A histidine on an exposed loop marks one edge of the binding site on this target, a cytosolic protein from Bacillaceae. Beside it lies a face of β-strands with mixed hydrophobic, hydroxyl and acidic side chains.

Target sequence: MGLKSTLIKLFGNHAETSDTPQDPALKTRYFKVNKDTAYDALYKLFQKKGYDIVAESKDHGEISANIRGKRKMFIVASVIMVQPFRTAIDLTVTVESSLPFDFGYRYRQIQNIYDELKQTLPYITD

The starting design was this 66-residue minibinder: MSKNKSKSSSFDAEDELEIAIEREKFEDNYERAREAGDIEGMKKAVREYRDFKEELYLRSFARKKQ

Structure prediction before any mutation:
Amino acid sequence: MGLKSTLIKLFGNHAETSDTPQDPALKTRYFKVNKDTAYDALYKLFQKKGYDIVAESKDHGEISANIRGKRKMFIVASVIMVQPFRTAIDLTVTVESSLPFDFGYRYRQIQNIYDELKQTLPYITD
Amino acid sequence: MSKNKSKSSSFDAEDELEIAIEREKFEDNYERAREAGDIEGMKKAVREYRDFKEELYLRSFARKKQ
Repeated sequence: MGLKSTLIKLFGNHAETSDTPQDPALKTRYFKVNKDTAYDALYKLFQKKGYDIVAESKDHGEISANIRGKRKMFIVASVIMVQPFRTAIDLTVTVESSLPFDFGYRYRQIQNIYDELKQTLPYITD
Repeated sequence: MSKNKSKSSSFDAEDELEIAIEREKFEDNYERAREAGDIEGMKKAVREYRDFKEELYLRSFARKKQ
């Protein structure tokens, strides 16, 4: 029995952002701040939401956390400054479920995080 | 030595070795791209390490279901 076959069954509950996504809801958001400012806001947001932060590196712009609750999730956020005052925040969410019907839940978590970040960071709309 | 020390005790020795190798690979790839100003290379390194961490998470989940 292979771990990969179990993982394939679970990966149907995965969503990630990118610069050229097929679904516009998964487009990477950029903010008019430098890397450390974006990272700190994201870290504070994860703490405020009660996420169980399991890995973090400000130097490499990465935070990983377990999300507890009715639907357990694993989230990885990446912060990459592409130029001064232009910083990308990428999000990836994996839902702990054997059912493929969690697509909307993953999308909502991503949108909620970005919506809260937009309240504290200047969002770039271009 | 791992910056993930708060959770490293839930992984076996084979996983811990694999984590150390992948973290070093990630750091080397990221820093090489950053020094070259290669933003896409930085994104690729982050994405590859992210995919590895997600695989580790799912391995842990699969073990708990046993």

All structures here were computer models, and the effects on binding were predicted from them, not measured.

At the start, the binder's first helix met target His60 through Phe26, Glu27, Tyr30 and Glu31. Its second helix ran across the strands, from target Val82 and Ile80 to Phe74 and Glu96. Each round mutated the binder, starting from the running best and comparing against it.

## Round 1: Val46→Ala

The predicted binding call for Val46→Ala was a gain. Valine, on the second helix, had rested against target Ile80, whereas alanine only grazed Glu62, Ser78 and Ile80. Binder Glu54 gained a hydrogen bond to target Thr94, although binder Arg50 lost its salt bridge to target Glu16. The smaller side chain may have let the helix settle more comfortably. Ala46 was carried forward.

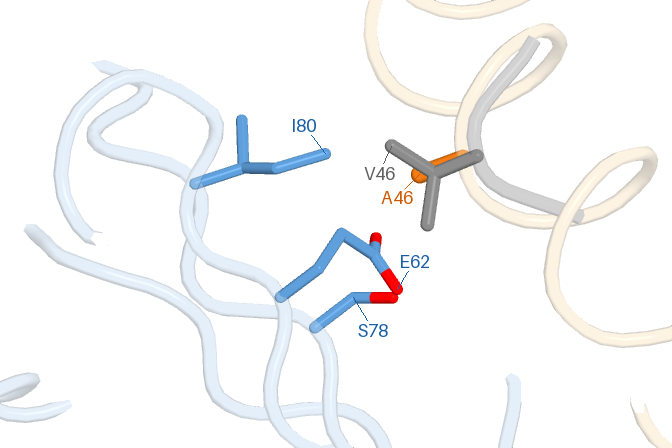
Val46→Ala near target Glu62, Ser78 and Ile80, with the old side chain gray, the new one orange and target residues blue. Each close-up shows one of several predicted models, with close polar atoms joined by dashes; a bond that most other predictions lack is treated as absent in the text.

## Round 2: Glu31→Gln

The computed verdict on Glu31→Gln was greatly reduced binding. Glutamate had hydrogen-bonded to target His60, but glutamine held no steady contact. The binder shifted, losing packing between its Tyr30 and that histidine and between its Lys43 and target Ile80. A carboxylate probably holds the histidine better than a neutral amide does. Glu31 stayed.

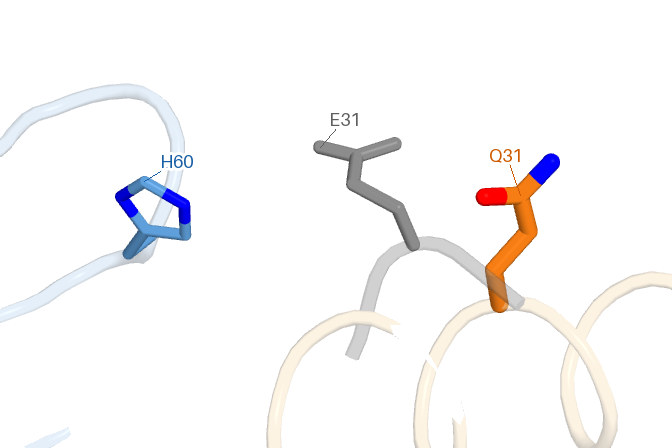
Glu31→Gln beside target His60.

## Round 3: Phe52→Tyr

With Phe52→Tyr, the complex was predicted to hold about as before. Neither ring made a lasting target contact from this second-helix position, so the added hydroxyl presumably had nothing to offer the interface. The mutation was not kept.

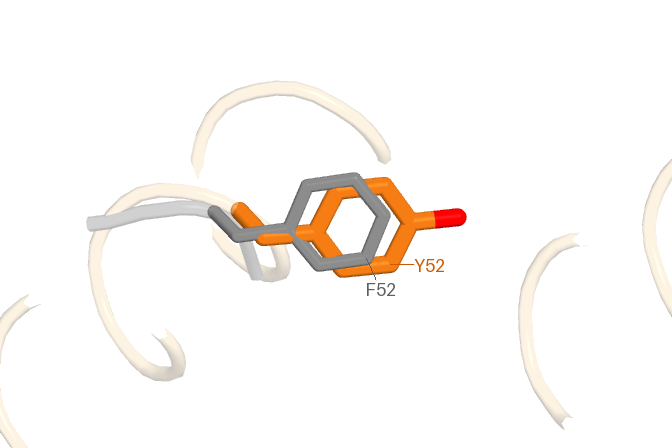
Phe52→Tyr, with no target residue near enough to draw.

## Round 4: Tyr49→Thr

The modelled binding call for Tyr49→Thr was a large loss. Tyrosine had leaned on target Glu62 from the middle of the second helix; with threonine, the binder could not be placed reliably. A short, β-branched residue fills less space and suits a helix less well, either of which might explain this. Tyr49 was retained.

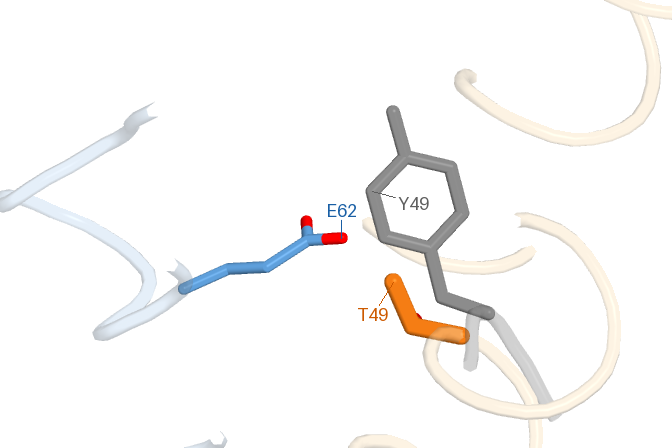
Tyr49→Thr beside target Glu62.

## Round 5: Arg50→Glu

The verdict on Arg50→Glu was sharply reduced predicted binding. Arginine had lain against target Val76 and Ser78 and hydrogen-bonded to Ser78 and Thr92. Glutamate kept only the Val76 contact. It also brought negative charge near target Asp90, which probably added to the cost. The mutation was discarded.

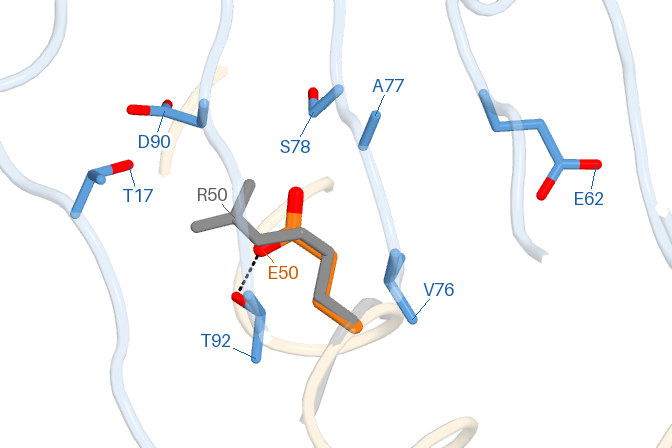
Arg50→Glu among target Val76, Ser78, Asp90 and Thr92.

## Round 6: Glu31→Gln, Lys43→Arg and Tyr49→Phe

Owing to Glu31→Gln, Lys43→Arg and Tyr49→Phe together, the modelled complex weakened. Gln31 again let go of target His60, and the pose moved. Arg43 kept lysine's salt bridge to target Asp19 and added one to Asp90, while Phe49 still touched target Glu62. Glu31→Gln was the likely liability given round 2, but the smaller loss here could not be credited to either companion individually. None was carried forward.

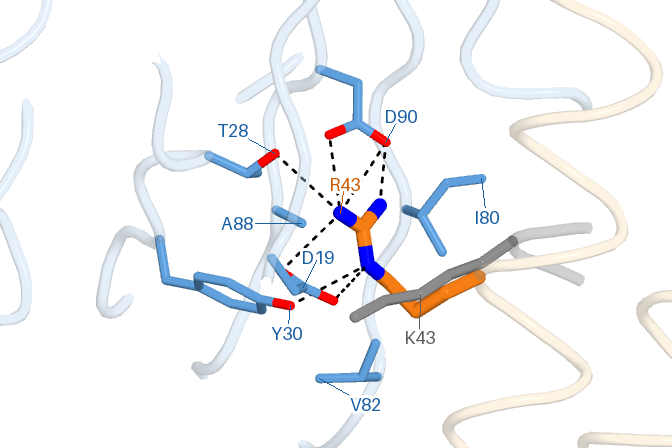
Lys43→Arg with target Asp19, Thr28, Tyr30, Val82 and Asp90.

## Round 7: Glu27→Ser

The computed binding call for Glu27→Ser was a loss. Glutamate had packed against target His60, which serine scarcely reached. The binder repositioned, and its Tyr30 and Glu31 also lost hold of the histidine. The longer side chain may help keep this first-helix cluster seated. Glu27 remained.

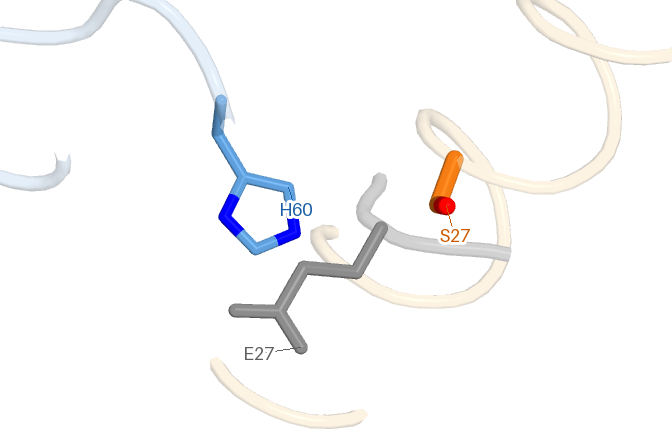
Glu27→Ser next to target His60.

## Round 8: Ser10→Ile

The predicted verdict on Ser10→Ile was reduced binding. Neither residue made steady contact with the target from this binder loop, so local contacts did not explain the result. The pose nevertheless changed, with binder Tyr30 and Glu31 leaving target His60 as binder Arg23 and Glu27 made new contacts with it. Ser10 was kept.

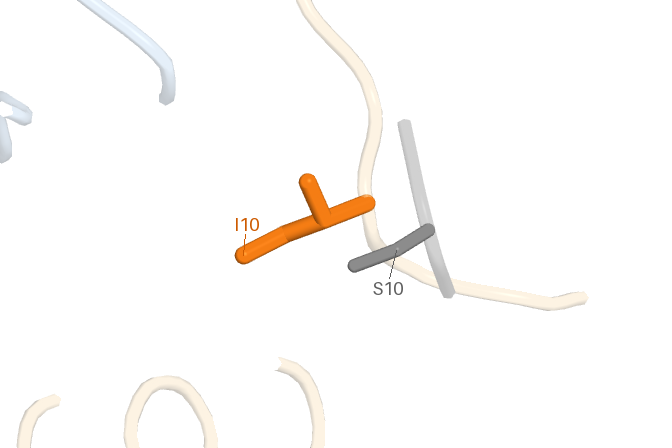
Ser10→Ile, with the old binder overlaid on the new pose and no target residue close enough to show.

## Round 9: Tyr57→His

Owing to Tyr57→His, the complex was predicted to weaken. Late in the second helix, tyrosine had covered target Phe74, Thr94 and Glu96. Histidine preserved the hydrogen bond to Glu96 and most of the packing but missed Thr94, and binder Glu31 lost its hold on target His60. Ring area therefore seemed to matter here. The running best was unchanged.

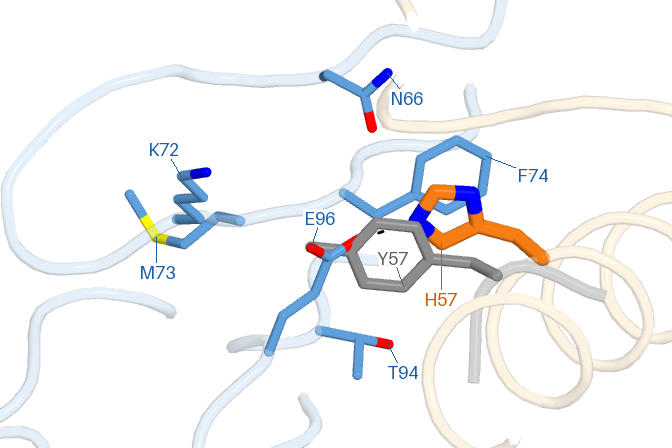
Tyr57→His against target Phe74, Thr94 and Glu96.

## Round 10: Glu54→Gly

The modelled binding call for Glu54→Gly was a gain. Glutamate had hydrogen-bonded to target His14 and Thr94, while glycine merely brushed Phe74 and Thr94. Binder Tyr57 lost its hydrogen bond to target Glu96, but binder Arg50 gained packing on target Asp90 and Thr92, and binder Tyr30 reached target Ile80. Glycine usually destabilizes a helix, so a closer fit may have outweighed both that cost and the lost bonds. Gly54 joined the running best.

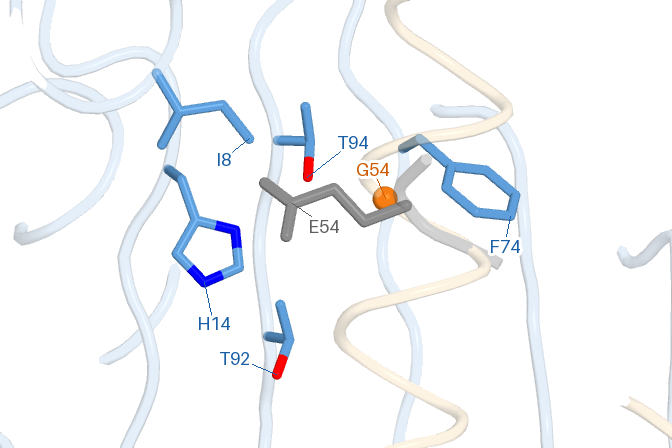
Glu54→Gly near target His14, Phe74 and Thr94.

## Round 11: Tyr57→Trp

The computed verdict on Tyr57→Trp was improved binding. Tryptophan kept tyrosine's contacts with target Phe74, Thr94 and Glu96, spread onto Lys72, Met73 and Val95, and hydrogen-bonded to Asn66. Binder Phe61 also reached target Lys72, and binder Arg34 bonded to the backbone of target Asp59. The progression from histidine through tyrosine to tryptophan suggested that this patch rewards a broad aromatic surface. Trp57 was carried forward.

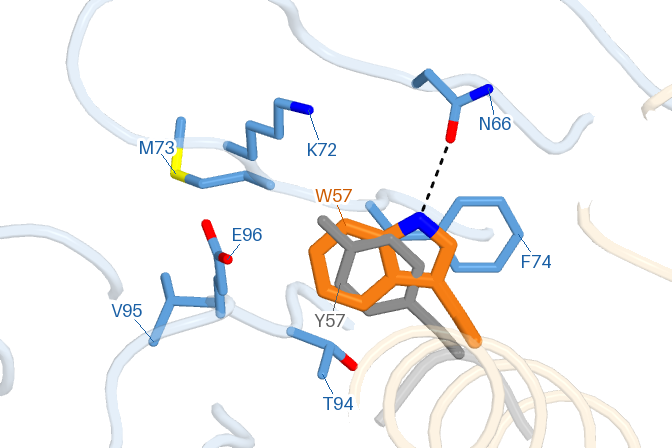
Tyr57→Trp with target Asn66, Lys72, Met73, Phe74, Thr94, Val95 and Glu96.

## Round 12: Arg23→Leu, Tyr30→His and Arg50→Lys

Owing to Arg23→Leu, Tyr30→His and Arg50→Lys, the predicted complex weakened severely. Previously, Arg23 had formed a salt bridge with target Glu62, binder Tyr30 had touched target His60 and Ile80, and Arg50 had bonded to target Ser78 and Thr92. The mutant gave no trustworthy pose to compare. Round 5 made the loss of Arg50 a plausible cause, but the three effects could not be separated. All were dropped.

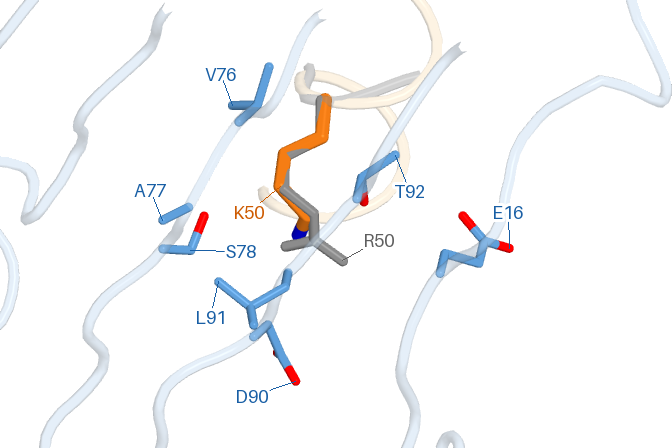
Arg50→Lys near target Val76, Ser78, Asp90 and Thr92.

## Round 13: Tyr49→Phe

The predicted binding call for Tyr49→Phe was essentially no change. Without the hydroxyl, the ring only skimmed target Glu62. Set beside the threonine result, this suggested that the ring's bulk mattered more than that contact, perhaps by supporting the binder's own fold. The running best kept tyrosine.

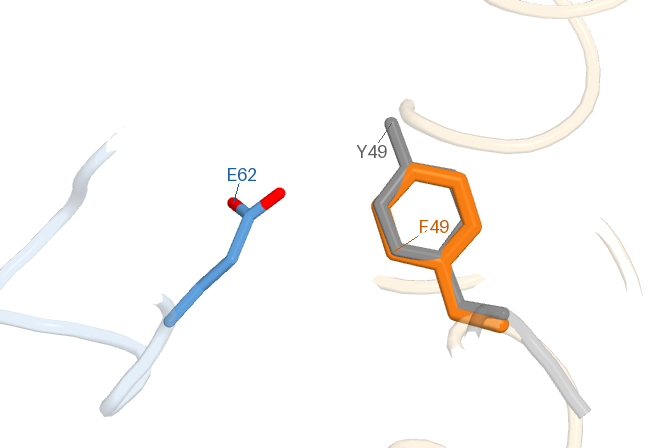
Tyr49→Phe beside target Glu62.

## Round 14: Arg50→Gln

The modelled verdict on Arg50→Gln was much reduced binding. Glutamine still touched target Val76 and hydrogen-bonded to Thr92, even adding a bond to the Val76 backbone, but it lost Ser78. New hydrogen bonds from binder Arg47 did not make up the difference. Arginine's reach and positive charge near target Asp90 probably supplied what a neutral amide could not. Arg50 stayed.

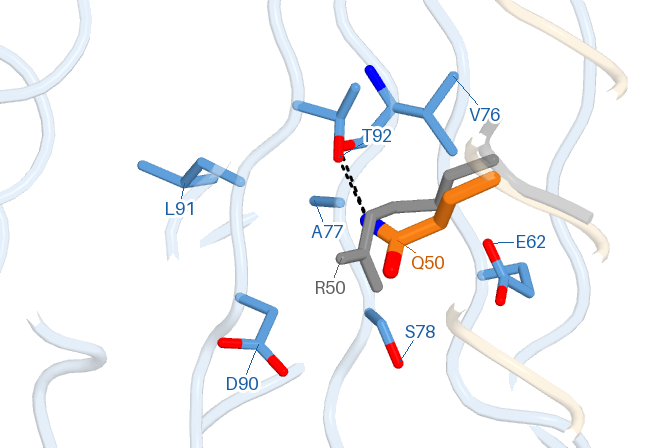
Arg50→Gln among target Val76, Ser78, Asp90 and Thr92.

## Round 15: Arg23→Asn, Glu27→Ser and Trp57→Tyr

Owing to Arg23→Asn, Glu27→Ser and Trp57→Tyr, the computed complex weakened. Asn23 lost the salt bridge to target Glu62, Ser27 traded packing on target His60 for a hydrogen bond, and Tyr57 covered only target Phe74 and Thr94. Earlier single mutations had favored both Glu27 and Trp57, so either replacement could have contributed, while the share of Asn23 was unknown. The set was rejected.

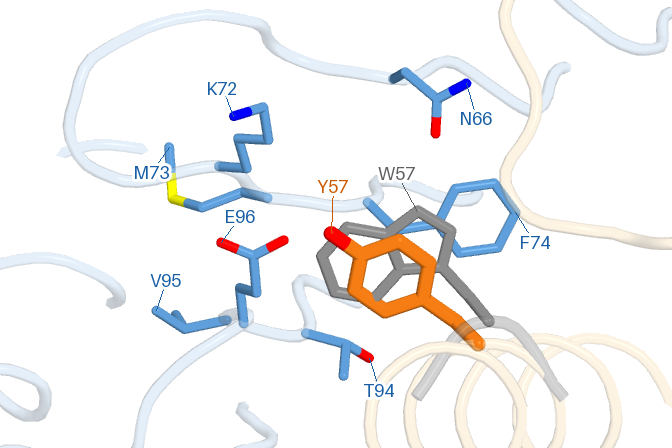
Trp57→Tyr against target Asn66, Lys72, Phe74, Thr94 and Glu96.

## Round 16: Lys43→Arg, Asp51→Gly and Lys53→Leu

The predicted binding call for Lys43→Arg, Asp51→Gly and Lys53→Leu together was a gain. Arg43 retained lysine's links to target Asp19 and target Tyr30, adding a salt bridge to Asp90 and packing on Ile80. Gly51 made no steady contact but removed a negative charge close to target Glu16.

Leu53 gave up lysine's contacts with target Glu62, Ser64 and Phe74 and settled on Val76. Better charge matching and hydrophobic packing were both plausible contributors, though none of these mutations was tested alone. All three entered the running best.

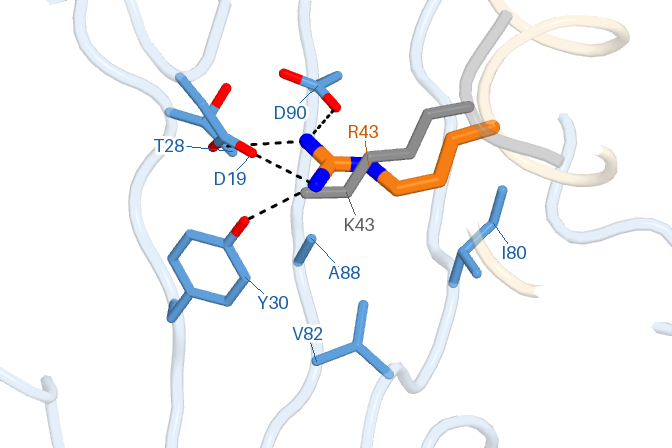
Lys43→Arg with target Asp19, Tyr30, Ile80 and Asp90.

## Round 17: Ile39→Val

The computed verdict on Ile39→Val was roughly unchanged binding. Both side chains met target Val82 from the start of the second helix, so isoleucine's extra carbon appeared dispensable. Ile39 was left in place.

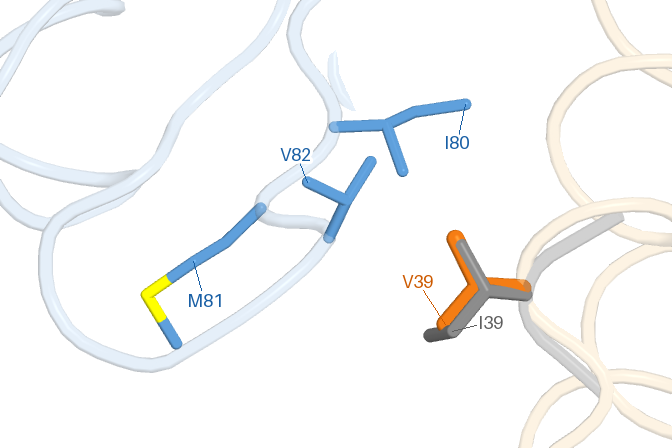
Ile39→Val near target Ile80, Met81 and Val82.

## Round 18: Arg47→Lys

With Arg47→Lys, the modelled complex stayed about as strong as before. Lysine preserved the salt bridge to target Glu16 and also packed against it. Either positive side chain seemed adequate at this second-helix position, and Arg47 was retained.

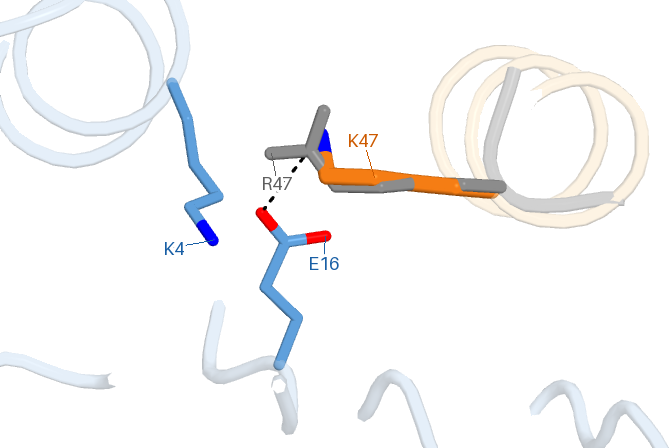
Arg47→Lys with target Lys4 and Glu16.

## Round 19: Tyr30→His

The predicted binding call for binder Tyr30→His was no appreciable change. Histidine stayed against target His60 but lost tyrosine's contact with Ile80, apparently a minor one. Although the background differed, this hinted that round 12's loss owed more to its other mutations. His30 was not adopted.

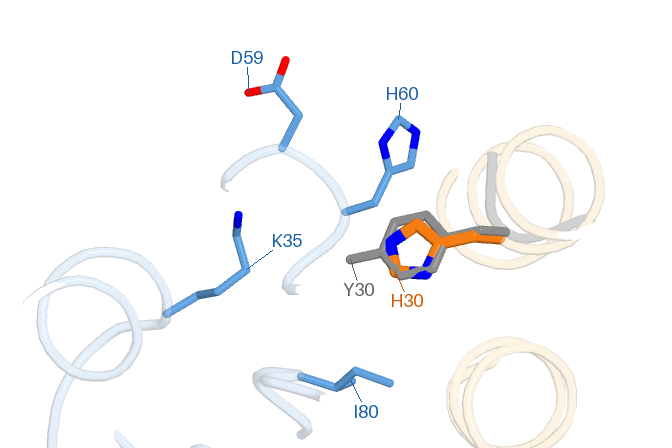
Binder Tyr30→His near target Asp59, His60 and Ile80.

## The resulting design

The best design overall came from round 16 and carried Lys43→Arg, Val46→Ala, Asp51→Gly, Lys53→Leu, Glu54→Gly and Tyr57→Trp. It was predicted to bind far better than the start, with a confidently modelled interface.

Final sequence: MSKNKSKSSSFDAEDELEIAIEREKFEDNYERAREAGDIEGMRKAAREYRGFLGELWLRSFARKKQ

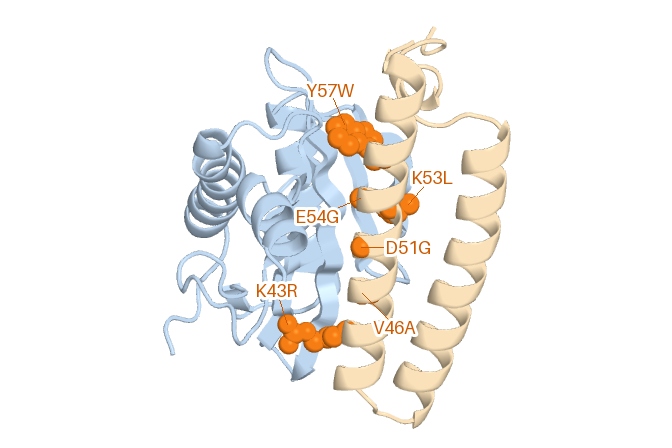
The whole final complex, with the target pale blue, the binder pale orange and side chains that differ from the start as orange spheres.

For this target, the predictions favored a helix lying across the strands with arginine at binder position 50, reaching target Ser78 and Thr92, and tryptophan at 57, covering the patch around target Phe74. They preferred small residues at 46 and 54 and an aromatic ring at 49. On the first helix, they favored glutamates at 27 and 31 against target His60.

They also favored, as a group, Arg43 between target Asp19 and Asp90, Leu53 on target Val76, and removal of the acid at binder position 51. Conservative swaps were tolerated at binder positions 30, 39, 47 and 52. The changes to avoid, by these predictions, were replacing Arg50, neutralizing Glu31, shortening Glu27, removing the ring at 49, shrinking the ring at 57 and, for unclear reasons, putting isoleucine at loop position 10.